The starting design was a 126-residue nanobody, modelled against the helical face of a DNA-binding HTH domain-containing protein from Sorangium cellulosum.

Target sequence: MAAESDGAACAAPPAEAPTPQPGADAMARLRQEMKALERQRVVEALEQSAGNQTRAAKLLGISLRTLINRIDEYGIPRPRKRMS

Starting nanobody: QVQLQESGGGLVQAGGSLRLSCAASGGTFNLRAMAWFRQAPGKAREFAAGILVVFGTTDYEDSVKGRFTISRDNAKNTMYLQMNSLKPEDTAVYYCAAIERRYDPSGGRPYLYDYWGKGTQVTVSS

Folding the sequences together gives this model.
Amino acid sequence: MAAESDGAACAAPPAEAPTPQPGADAMARLRQEMKALERQRVVEALEQSAGNQTRAAKLLGISLRTLINRIDEYGIPRPRKRMS
Amino acid sequence: QVQLQESGGGLVQAGGSLRLSCAASGGTFNLRAMAWFRQAPGKAREFAAGILVVFGTTDYEDSVKGRFTISRDNAKNTMYLQMNSLKPEDTAVYYCAAIERRYDPSGGRPYLYDYWGKGTQVTVSS
């Protein structure tokens, strides 16, 4: 399928059983669209929250842990990097 | 593991309405998206409507916008497709589909797994 990776945090699925799956191309497109829509929603929430992850998670109606997992999964850049 | 069961299909006159249901069972804690696809005779299975489970965002094929409404009852793990103003070209087998985020039992990275229902026939007579 024309699936680009799900982001750095999400591995390809294990090899599936050799069962015919009608609609596999259509499902692959749904997977790609889902990832694009989710990524865009997360980016928008982070922008609206000025990079504050706790506030962004609240805007999205999800837990902070879920938000962090999505950020990692989609490789979304974080606004600040601290060097100590 | 996840099982999807469609219901609500049948025969309806053009201009009529039907409501399809898709019940998900069997370990559905990590569903990311659900969708309805349809397949007319001799044609490829194509997307009709979808919903992101966590964010609630919906999307529709252009030919059904304004006539079909997808929704989901999270407590029942059931997705619905309200189909109004039905046309003969809406005749198809309608399939429920779902995407789950799963973890490898060996501790590998999570991955996405796809599920299909068995389909329910919708026939719209002129």
């Amino acid at each position: 399928m024309a699936a680009e990776s799900d982001g750095a945090a999400c591995a390809a699925p294990p090899a599936e059983a050799p069962t015919p799956q009608p609609g596999a191309d259509a499902m692959a497109r749904l997977r790609q669209e889902m990832k694009a829509l989710e990524r865009q929603r997360v980016v928008e929430a982070l922008e609206q929250s000025a990079g504050n992850q706790t506030r962004a998670a609240k805007l999205l109606g999800i837990s902070l842990r879920t938000l962090i997992n999505r950020i990692d999964e989609y490789g979304i850049p974080r606004p600040r990097k601290r060097m100590s | 593991q996840v099982q999807l069961q469609e219901s609500g299909g049948g025969l309806v006159q053009a201009g009529g309405s039907l409501r399809l249901s898709c019940a998900a069972s069997g370990g559905t804690f990590n569903l990311r998206a659900m969708a309805w696809f349809r397949q007319a005779p001799g044609k490829a299975r194509e997307f009709a409507a979808g919903i992101l489970v966590v964010f609630g965002t919906t999307d529709y094929e252009d030919s059904v916008k304004g006539r079909f409404t997808i929704s989901r009852d999270n407590a029942k793990n059931t997705m619905y497709l309200q189909m109004n103003s039905l046309k003969p070209e809406d005749t198809a087998v309608y399939y429920c589909a779902a995407i789950e985020r799963r973890y490898d039992p060996s501790g590998g990275r999570p991955y996405l797994y796809d599920y299909w229902g068995k389909g329910t026939q919708v026939t719209v007579s002129s």

Residues are numbered sequentially along each chain, without an antibody numbering scheme. All structures and binding effects described here were computed, and would need confirming by experiment.

The nanobody used its framework as well as its three CDR loops. Its Phe37, Phe47 and Trp116, with Ala33, Ala35, Leu52 and Ile99, covered a nonpolar stripe formed by the target's Ala26, Met27, Leu30 and Met34. Further along, the binder's Phe55 lay among target Glu38, Arg41, Val42, Leu60 and Ile62. Binder Arg32, Arg101 and Asp114 supplied salt bridges. This design served as the initial running best.

The first mutant combined Arg32→Glu in CDR1 with Tyr103→Arg and Ser106→Asp in CDR3. Arg32 had formed salt bridges with target Glu38 and Glu73 and a hydrogen bond with Tyr74, while lying against the like-charged Arg70; the other two had no stable contacts. The mutant was predicted to engage the target about as tightly as the running best, and was not kept. Glu32 paired with target Arg70 and touched Met34, but sat near Glu38. In such mixed surroundings, reversing the charge may have exchanged one attraction and repulsion for another.

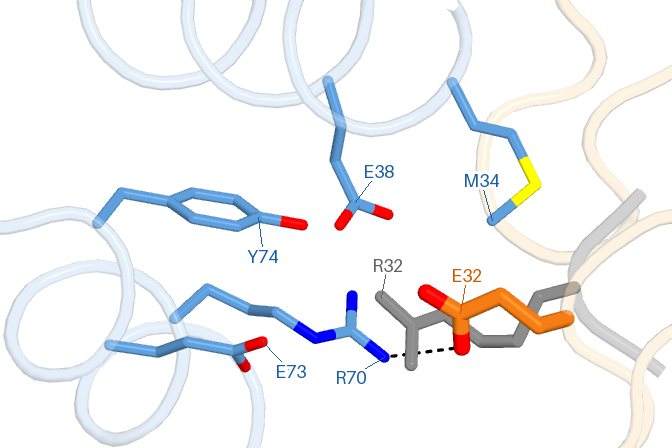
Arg32→Glu beside target Met34, Glu38, Arg70, Glu73 and Tyr74, with the old side chain in gray, the new one in orange and target residues in blue. In every panel, a dashed line is a polar contact in that particular model; the text goes by what most predictions agree on, which may be fewer bonds.

The second mutant carried Phe55→Arg in CDR2 with Ile99→Tyr and Arg109→Val in CDR3. Phe55 had occupied the patch around target Val42, Leu60 and Ile62, Ile99 had rested on Met27, Leu30, Arg31 and Met34, and Arg109 had grazed Ala8 and Ala9. Set against the running best, its predicted binding was worse. No reliable pose emerged, so new contacts could not be assigned. Polar groups at two largely nonpolar sites were a plausible cause.

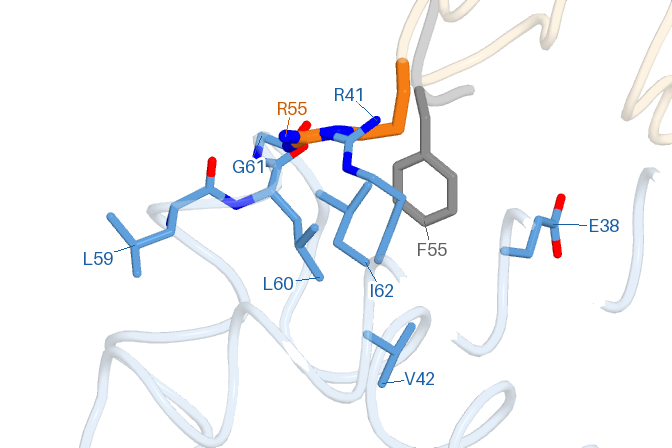
Phe55→Arg laid onto the earlier pose, near target Glu38, Arg41, Val42, Leu60 and Ile62.

Phe55→Asn was then made alone, removing the ring from that same patch. Predicted binding dropped, and the mutant could not be placed with confidence. A small amide probably could not replace the broad nonpolar surface that the ring offered to target Val42, Leu60 and Ile62.

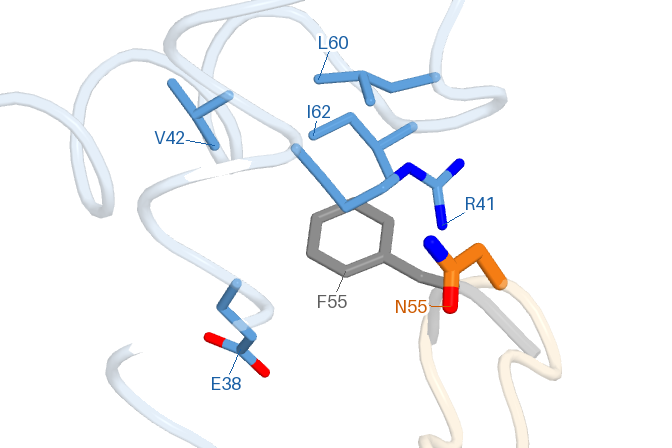
Phe55→Asn laid onto the earlier pose, among target Glu38, Arg41, Val42, Leu60 and Ile62.

Ala98→Met, Arg109→Pro and Tyr115→His altered the margins of CDR3. Ala98 and Tyr115 had only brushed target Met27, and Arg109 had done the same at Ala8 and Ala9. Predicted affinity was diminished relative to the running best, and the pose was uncertain. Such faint contacts did not explain the loss, although added bulk or a proline might have reshaped the loop.

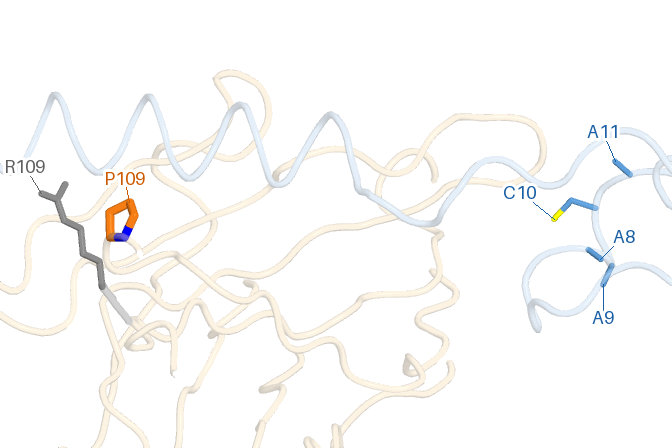
Arg109→Pro near target Ala8, Ala9, Cys10 and Ala11.

The next mutant joined Leu52→Glu in CDR2 to Ile99→Leu and Tyr111→Trp. Leu52 had lain against target Met34 and Glu38, Ile99 against the stripe, and Tyr111 against Pro13 and Pro14. This binder was expected to engage the target less tightly than the running best. It gave no dependable pose. A carboxylate beside target Glu38 was the most obvious suspect, but the two conservative changes could not be cleared.

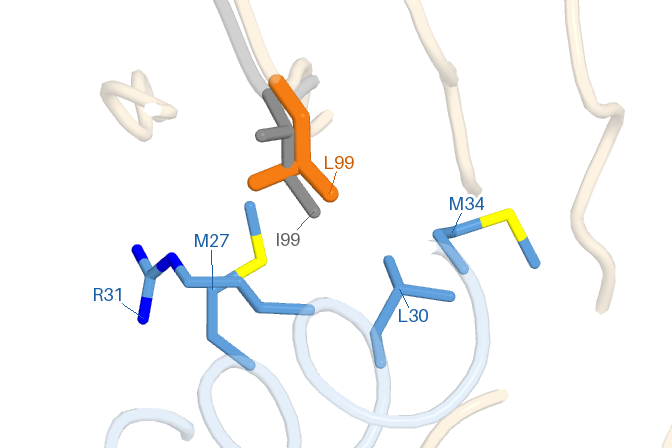
Ile99→Leu beside target Met27, Leu30, Arg31 and Met34.

Arg32→Lys was tested with Leu112→Asp and Tyr115→Phe in CDR3. Arg32 had linked target Glu38, Glu73 and Tyr74, Leu112 had met Arg31 through both packing and a backbone hydrogen bond, and Tyr115 had skimmed Met27. The computed comparison with the running best came out worse, with no trustworthy placement. Lysine keeps the charge of arginine but bridges several partners less readily, though any of the three changes might have been responsible.

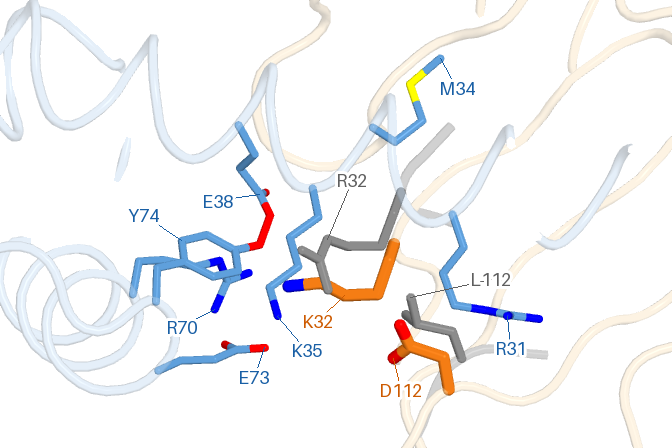
Arg32→Lys and Leu112→Asp with target Arg31, Lys35, Glu38, Glu73 and Tyr74.

Phe55→Gln and Tyr111→His replaced the rings that had met the target's Val42, Leu60 and Ile62 patch and its Pro13 and Pro14, respectively. Modelled binding fell, and the pose was again unresolved. This agreed with the idea that a polar side chain suited position 55 poorly, although His111 may have contributed.

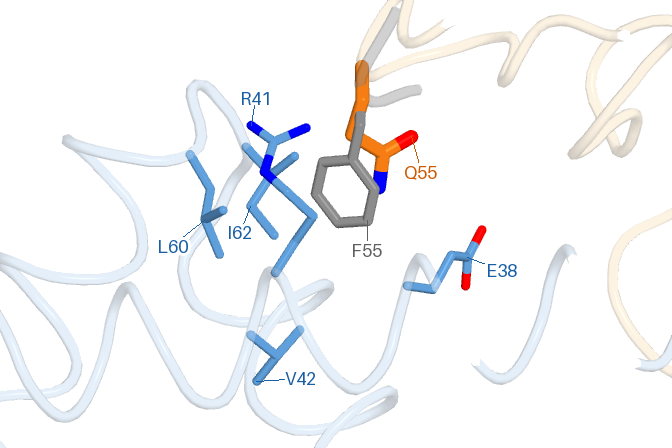
Phe55→Gln laid onto the earlier pose, among target Glu38, Arg41, Val42, Leu60 and Ile62.

Val54→Asp and Thr57→Ile in CDR2 came together with Asp114→Gly in CDR3. Val54 had made only glancing contact with target Ile62 and Arg70, Thr57 had hydrogen-bonded to Arg41, and Asp114 had touched Met27 and paired with Arg31. Predicted affinity improved, and all three changes entered the running best.

Asp54 formed a salt bridge with target Arg70, Ile57 leaned against Arg41, and Gly114 kept only faint contacts. Elsewhere, binder Arg32 reached target Met34 and Trp116 reached Ala26, while Arg45 lost its packing with Pro22, Ile99 left Met27, and Leu112 lost its backbone bond to Arg31. Giving target Arg70 an acidic partner was a likely benefit, but no change was isolated.

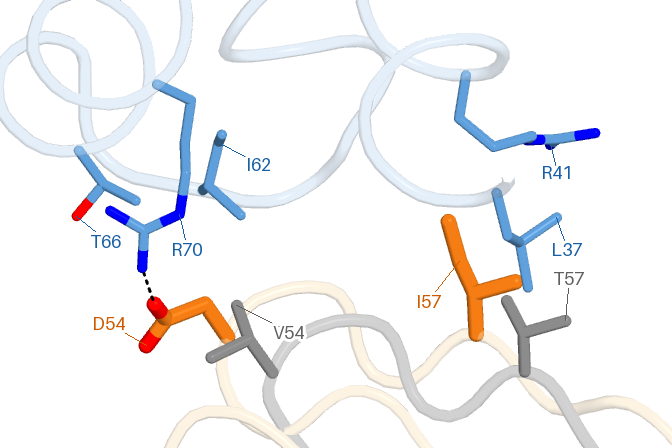
Val54→Asp and Thr57→Ile with target Leu37, Arg41, Ile62, Thr66 and Arg70.

Ile99→Trp enlarged the residue that now rested on target Leu30, Arg31 and Met34. The mutant was predicted to engage the target far less tightly than the running best, and no credible pose was found. The indole was probably too large for a site so close against the helix.

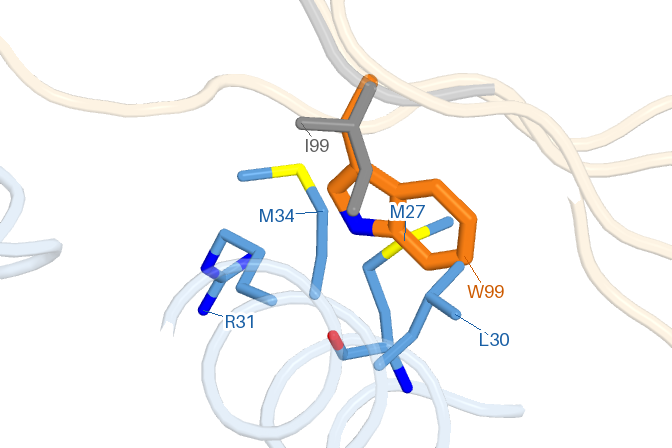
Ile99→Trp laid onto the earlier pose, against target Met27, Leu30, Arg31 and Met34.

Arg102→Glu and Leu112→Asp both made CDR3 more acidic. Arg102 had no lasting contact, whereas Leu112 now lay against target Arg31 and Lys35. Compared with the running best, predicted binding was better, and both changes were carried forward.

Asp112 formed a salt bridge with target Lys35 and restored the backbone bond to Arg31, despite the nearby Glu73. Glu102 remained out of contact, and binder Asp59 was no longer close to target Glu33. An acid plausibly suited this basic stretch of helix. Since Asp112 had also appeared in a mutant predicted to bind worse, its value may have depended on the accompanying residues.

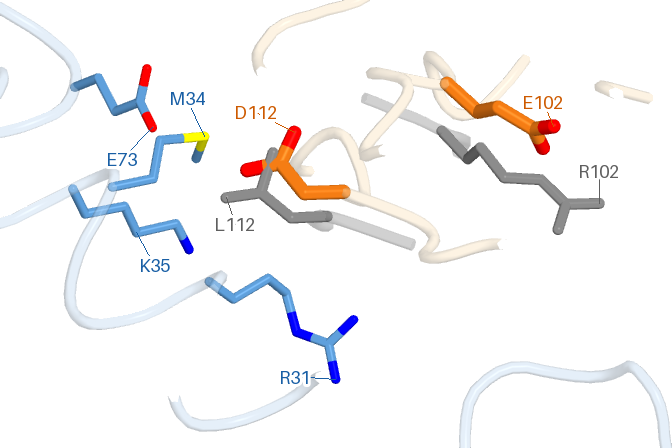
Leu112→Asp and Arg102→Glu, with target Arg31, Met34, Lys35 and Glu73.

Arg101→His changed a CDR3 residue that had formed a salt bridge with target Glu73. Predicted binding dropped steeply. His101 made a hydrogen bond to target Arg70 instead, and binder Asp59 again approached target Glu33. A shorter, mostly neutral side chain apparently could not make up for the lost charge pair.

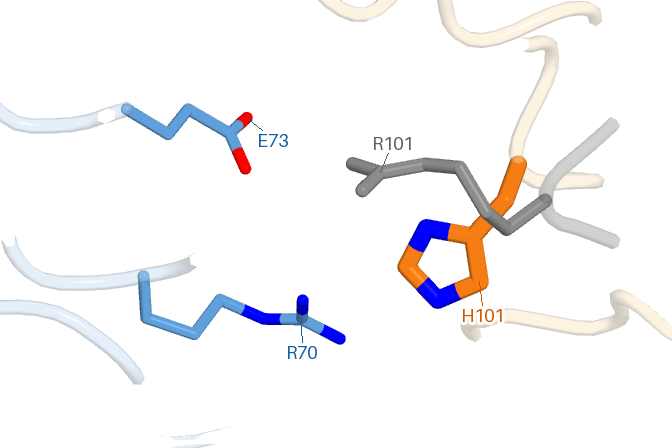
Arg101→His beside target Arg70 and Glu73.

Asp112→His removed the acid that had paired with target Lys35, near Arg31 and Glu73. Computed affinity was lower than that of the running best. His112 kept the backbone bond, lay against target Arg31, Met34 and Lys35, and hydrogen-bonded to Glu73, while binder Phe55 lost touch with target Leu60. The broader contact seemed to be worth less than the salt bridge it replaced.

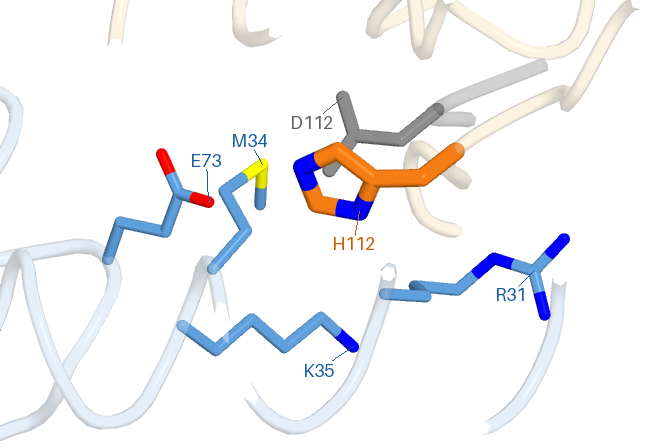
Asp112→His with target Arg31, Met34, Lys35 and Glu73.

Arg32→Glu returned, now with Ala98→Trp and Tyr111→Leu. Arg32 had contacted target Met34, Glu38, Arg70, Glu73 and Tyr74, while Ala98 and Tyr111 had merely grazed Met27 and Pro13. This binder was expected to hold the target much less tightly than the running best.

Glu32 now paired with target Arg31 and Lys35, and Trp98 and Leu111 made no consistent contact. Binder Arg101 gained target Glu38, but Asp112 lost Lys35 and Ile99 lost Met34, suggesting a shifted pose. Glu32 had been tolerated earlier, so either its companions or competition with the acids since added at 54 and 112 may have been at fault.

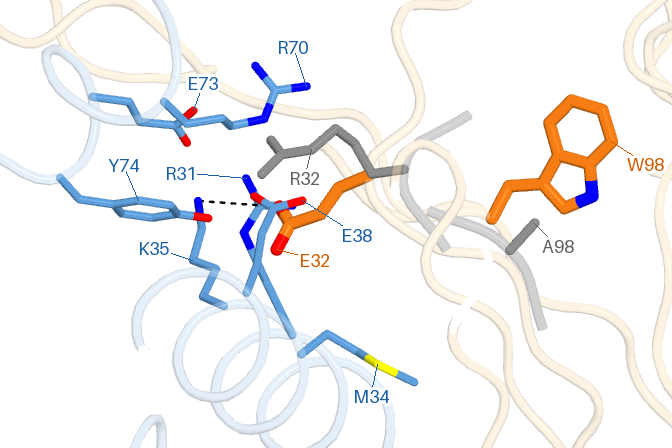
Arg32→Glu and Ala98→Trp, with target Arg31, Lys35, Glu38, Arg70 and Glu73.

Another mutant combined Asp54→Ser, Phe55→Lys and Gly114→Lys. Asp54 had paired with target Arg70, Phe55 had covered Glu38, Val42, Leu60 and Ile62, and Gly114 had lain lightly by Met27 and Arg31. Against the running best, the prediction was far worse, and no convincing pose was obtained. Losing the acid, losing the ring and placing a positive charge near target Arg31 could each have contributed.

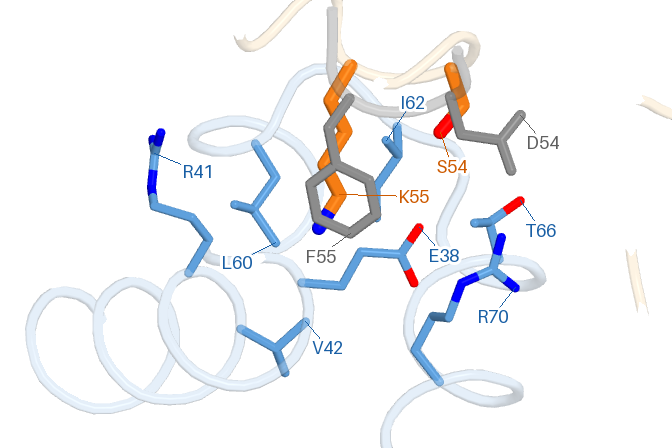
Phe55→Lys and Asp54→Ser laid onto the earlier pose, near target Val42, Leu60, Ile62 and Arg70.

Asp54→Glu lengthened the partner of target Arg70, and Gly114→Arg added a side chain beside Met27 and Arg31. Modelled binding fell sharply, leaving the pose undetermined. Because position 54 kept its charge, a bulky cation next to target Arg31 was the likelier cause, although the longer acid might also have fitted badly.

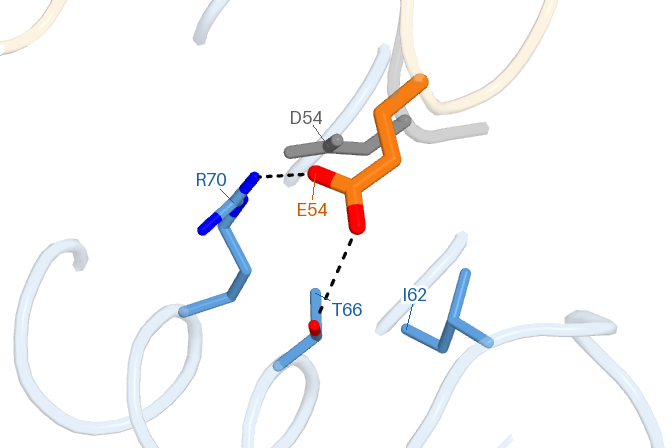
Asp54→Glu near target Ile62, Thr66 and Arg70.

Glu100→Lys reversed the charge of a CDR3 residue that had no stable contact with the target. Predicted affinity improved over the running best, and the change was kept. Lys100 made no steady contact either, although binder Phe55 now also touched target Arg70. The contacts did not clearly explain the gain, which may have come indirectly through the shape of the loop.

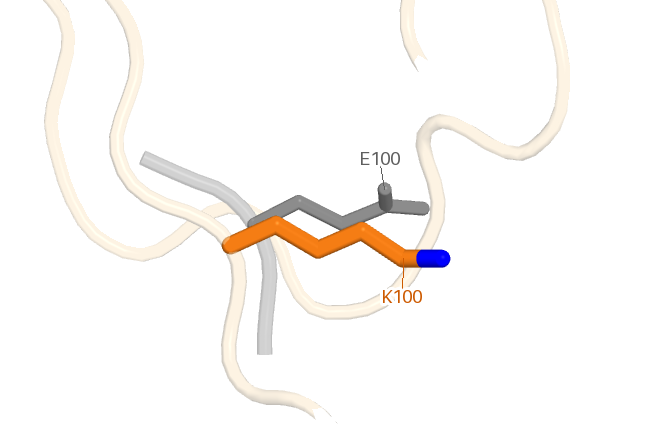
Glu100→Lys, with no target residue close enough to be drawn.

Leu52→Glu was next paired with Tyr113→Phe in CDR3. Leu52 had nestled against target Met34, Leu37 and Glu38, while Tyr113 had no regular partner. The mutant was predicted to engage the target far less tightly than the running best. Glu52 pressed against the like-charged target Glu38, and Phe113 just reached Gln21. Binder Arg32 and Ile99 both lost target Met34, and Arg32 also lost its bond to Tyr74. Repulsion and lost nonpolar packing probably accounted for this, in keeping with the earlier Glu52 mutant.

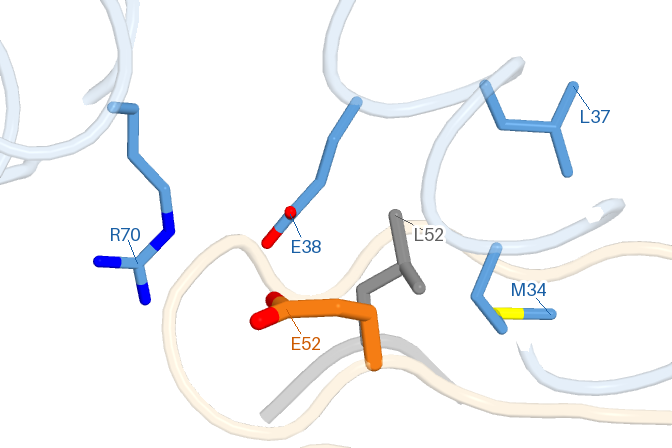
Leu52→Glu beside target Met34, Leu37, Glu38 and Arg70.

Leu52→Ile, Phe55→Leu and Ile57→Phe reshaped CDR2 while keeping it hydrophobic. Leu52 had touched target Met34, Leu37 and Glu38, Phe55 had spanned Glu38, Val42, Leu60, Ile62 and Arg70, and Ile57 had met Arg41. Beside the running best, computed binding was much worse. Ile52 no longer reached target Leu37, and Leu55 kept only Glu38 and Ile62, although Phe57 added Leu60. Binder Arg32 and Ile99 again lost target Met34. Shape therefore appeared to matter as well as hydrophobicity.

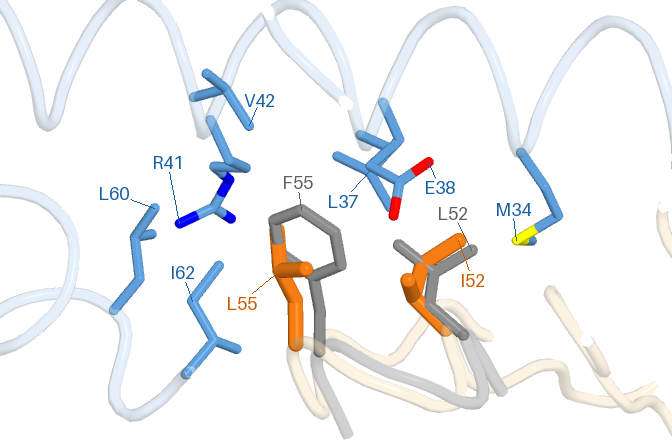
Phe55→Leu and Leu52→Ile with target Met34, Leu37, Glu38, Val42, Leu60 and Ile62.

Phe55→Gly, Ile57→Leu and Ala97→Gly altered the ring in the target's Val42, Leu60 and Ile62 patch, the neighbour of Arg41, and a CDR3 residue lightly touching Met27 and Leu30. Predicted binding dropped markedly, and the mutant had no well-defined pose. Emptying the patch was the likeliest reason, though two glycines could also have loosened the loops.

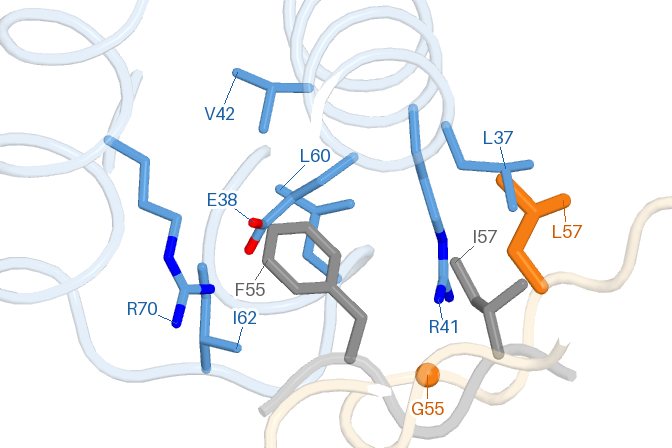
Phe55→Gly and Ile57→Leu with target Leu37, Arg41, Val42, Leu60 and Ile62.

The best design overall carried Val54→Asp, Thr57→Ile, Glu100→Lys, Arg102→Glu, Leu112→Asp and Asp114→Gly. It was predicted to bind far better than the starting nanobody, with a confidently modelled interface.

Final nanobody: QVQLQESGGGLVQAGGSLRLSCAASGGTFNLRAMAWFRQAPGKAREFAAGILVDFGITDYEDSVKGRFTISRDNAKNTMYLQMNSLKPEDTAVYYCAAIKREYDPSGGRPYDYGYWGKGTQVTVSS

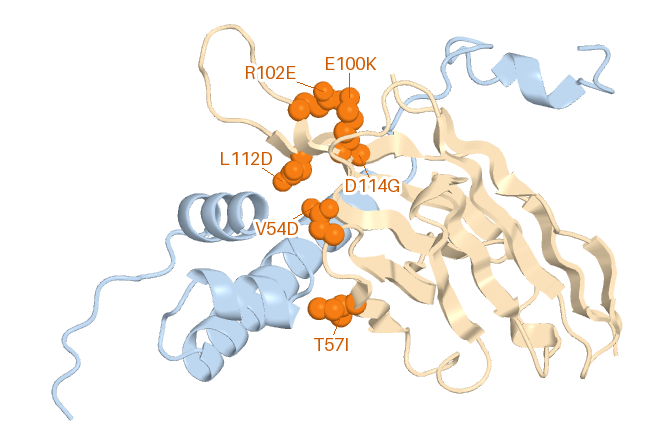
The whole final complex, with the target in pale blue, the binder in pale orange and side chains that differ from the start as orange spheres.

The predictions favored a closely fitted nonpolar core. Binder Phe37, Phe47, Trp116, Ala33 and Ala35 covered the target's Ala26, Met27, Leu30 and Met34 stripe, although none was varied. They were joined by a medium-sized aliphatic residue at 99 and a leucine at 52. The target's Val42, Leu60 and Ile62 patch was best served by phenylalanine at 55, since every mutant replacing it was predicted to bind worse, and isoleucine at 57 was accommodated against target Arg41.

Around this core, the predictions favored matched charges: arginine at 101 for target Glu73, and aspartates at 54 and 112 for target Arg70 and Lys35. Arginine at 32 linked target Glu38, Glu73 and Tyr74, though its charge was not always essential. Lysine at 100 was preferred for reasons that remained unclear. The features to avoid were a polar or smaller side chain at 55, tryptophan at 99 and histidine in place of the charges at 101 or 112. Less certainly, because they were never tested alone, the same held for an acid at 52 and a large positive residue at 114.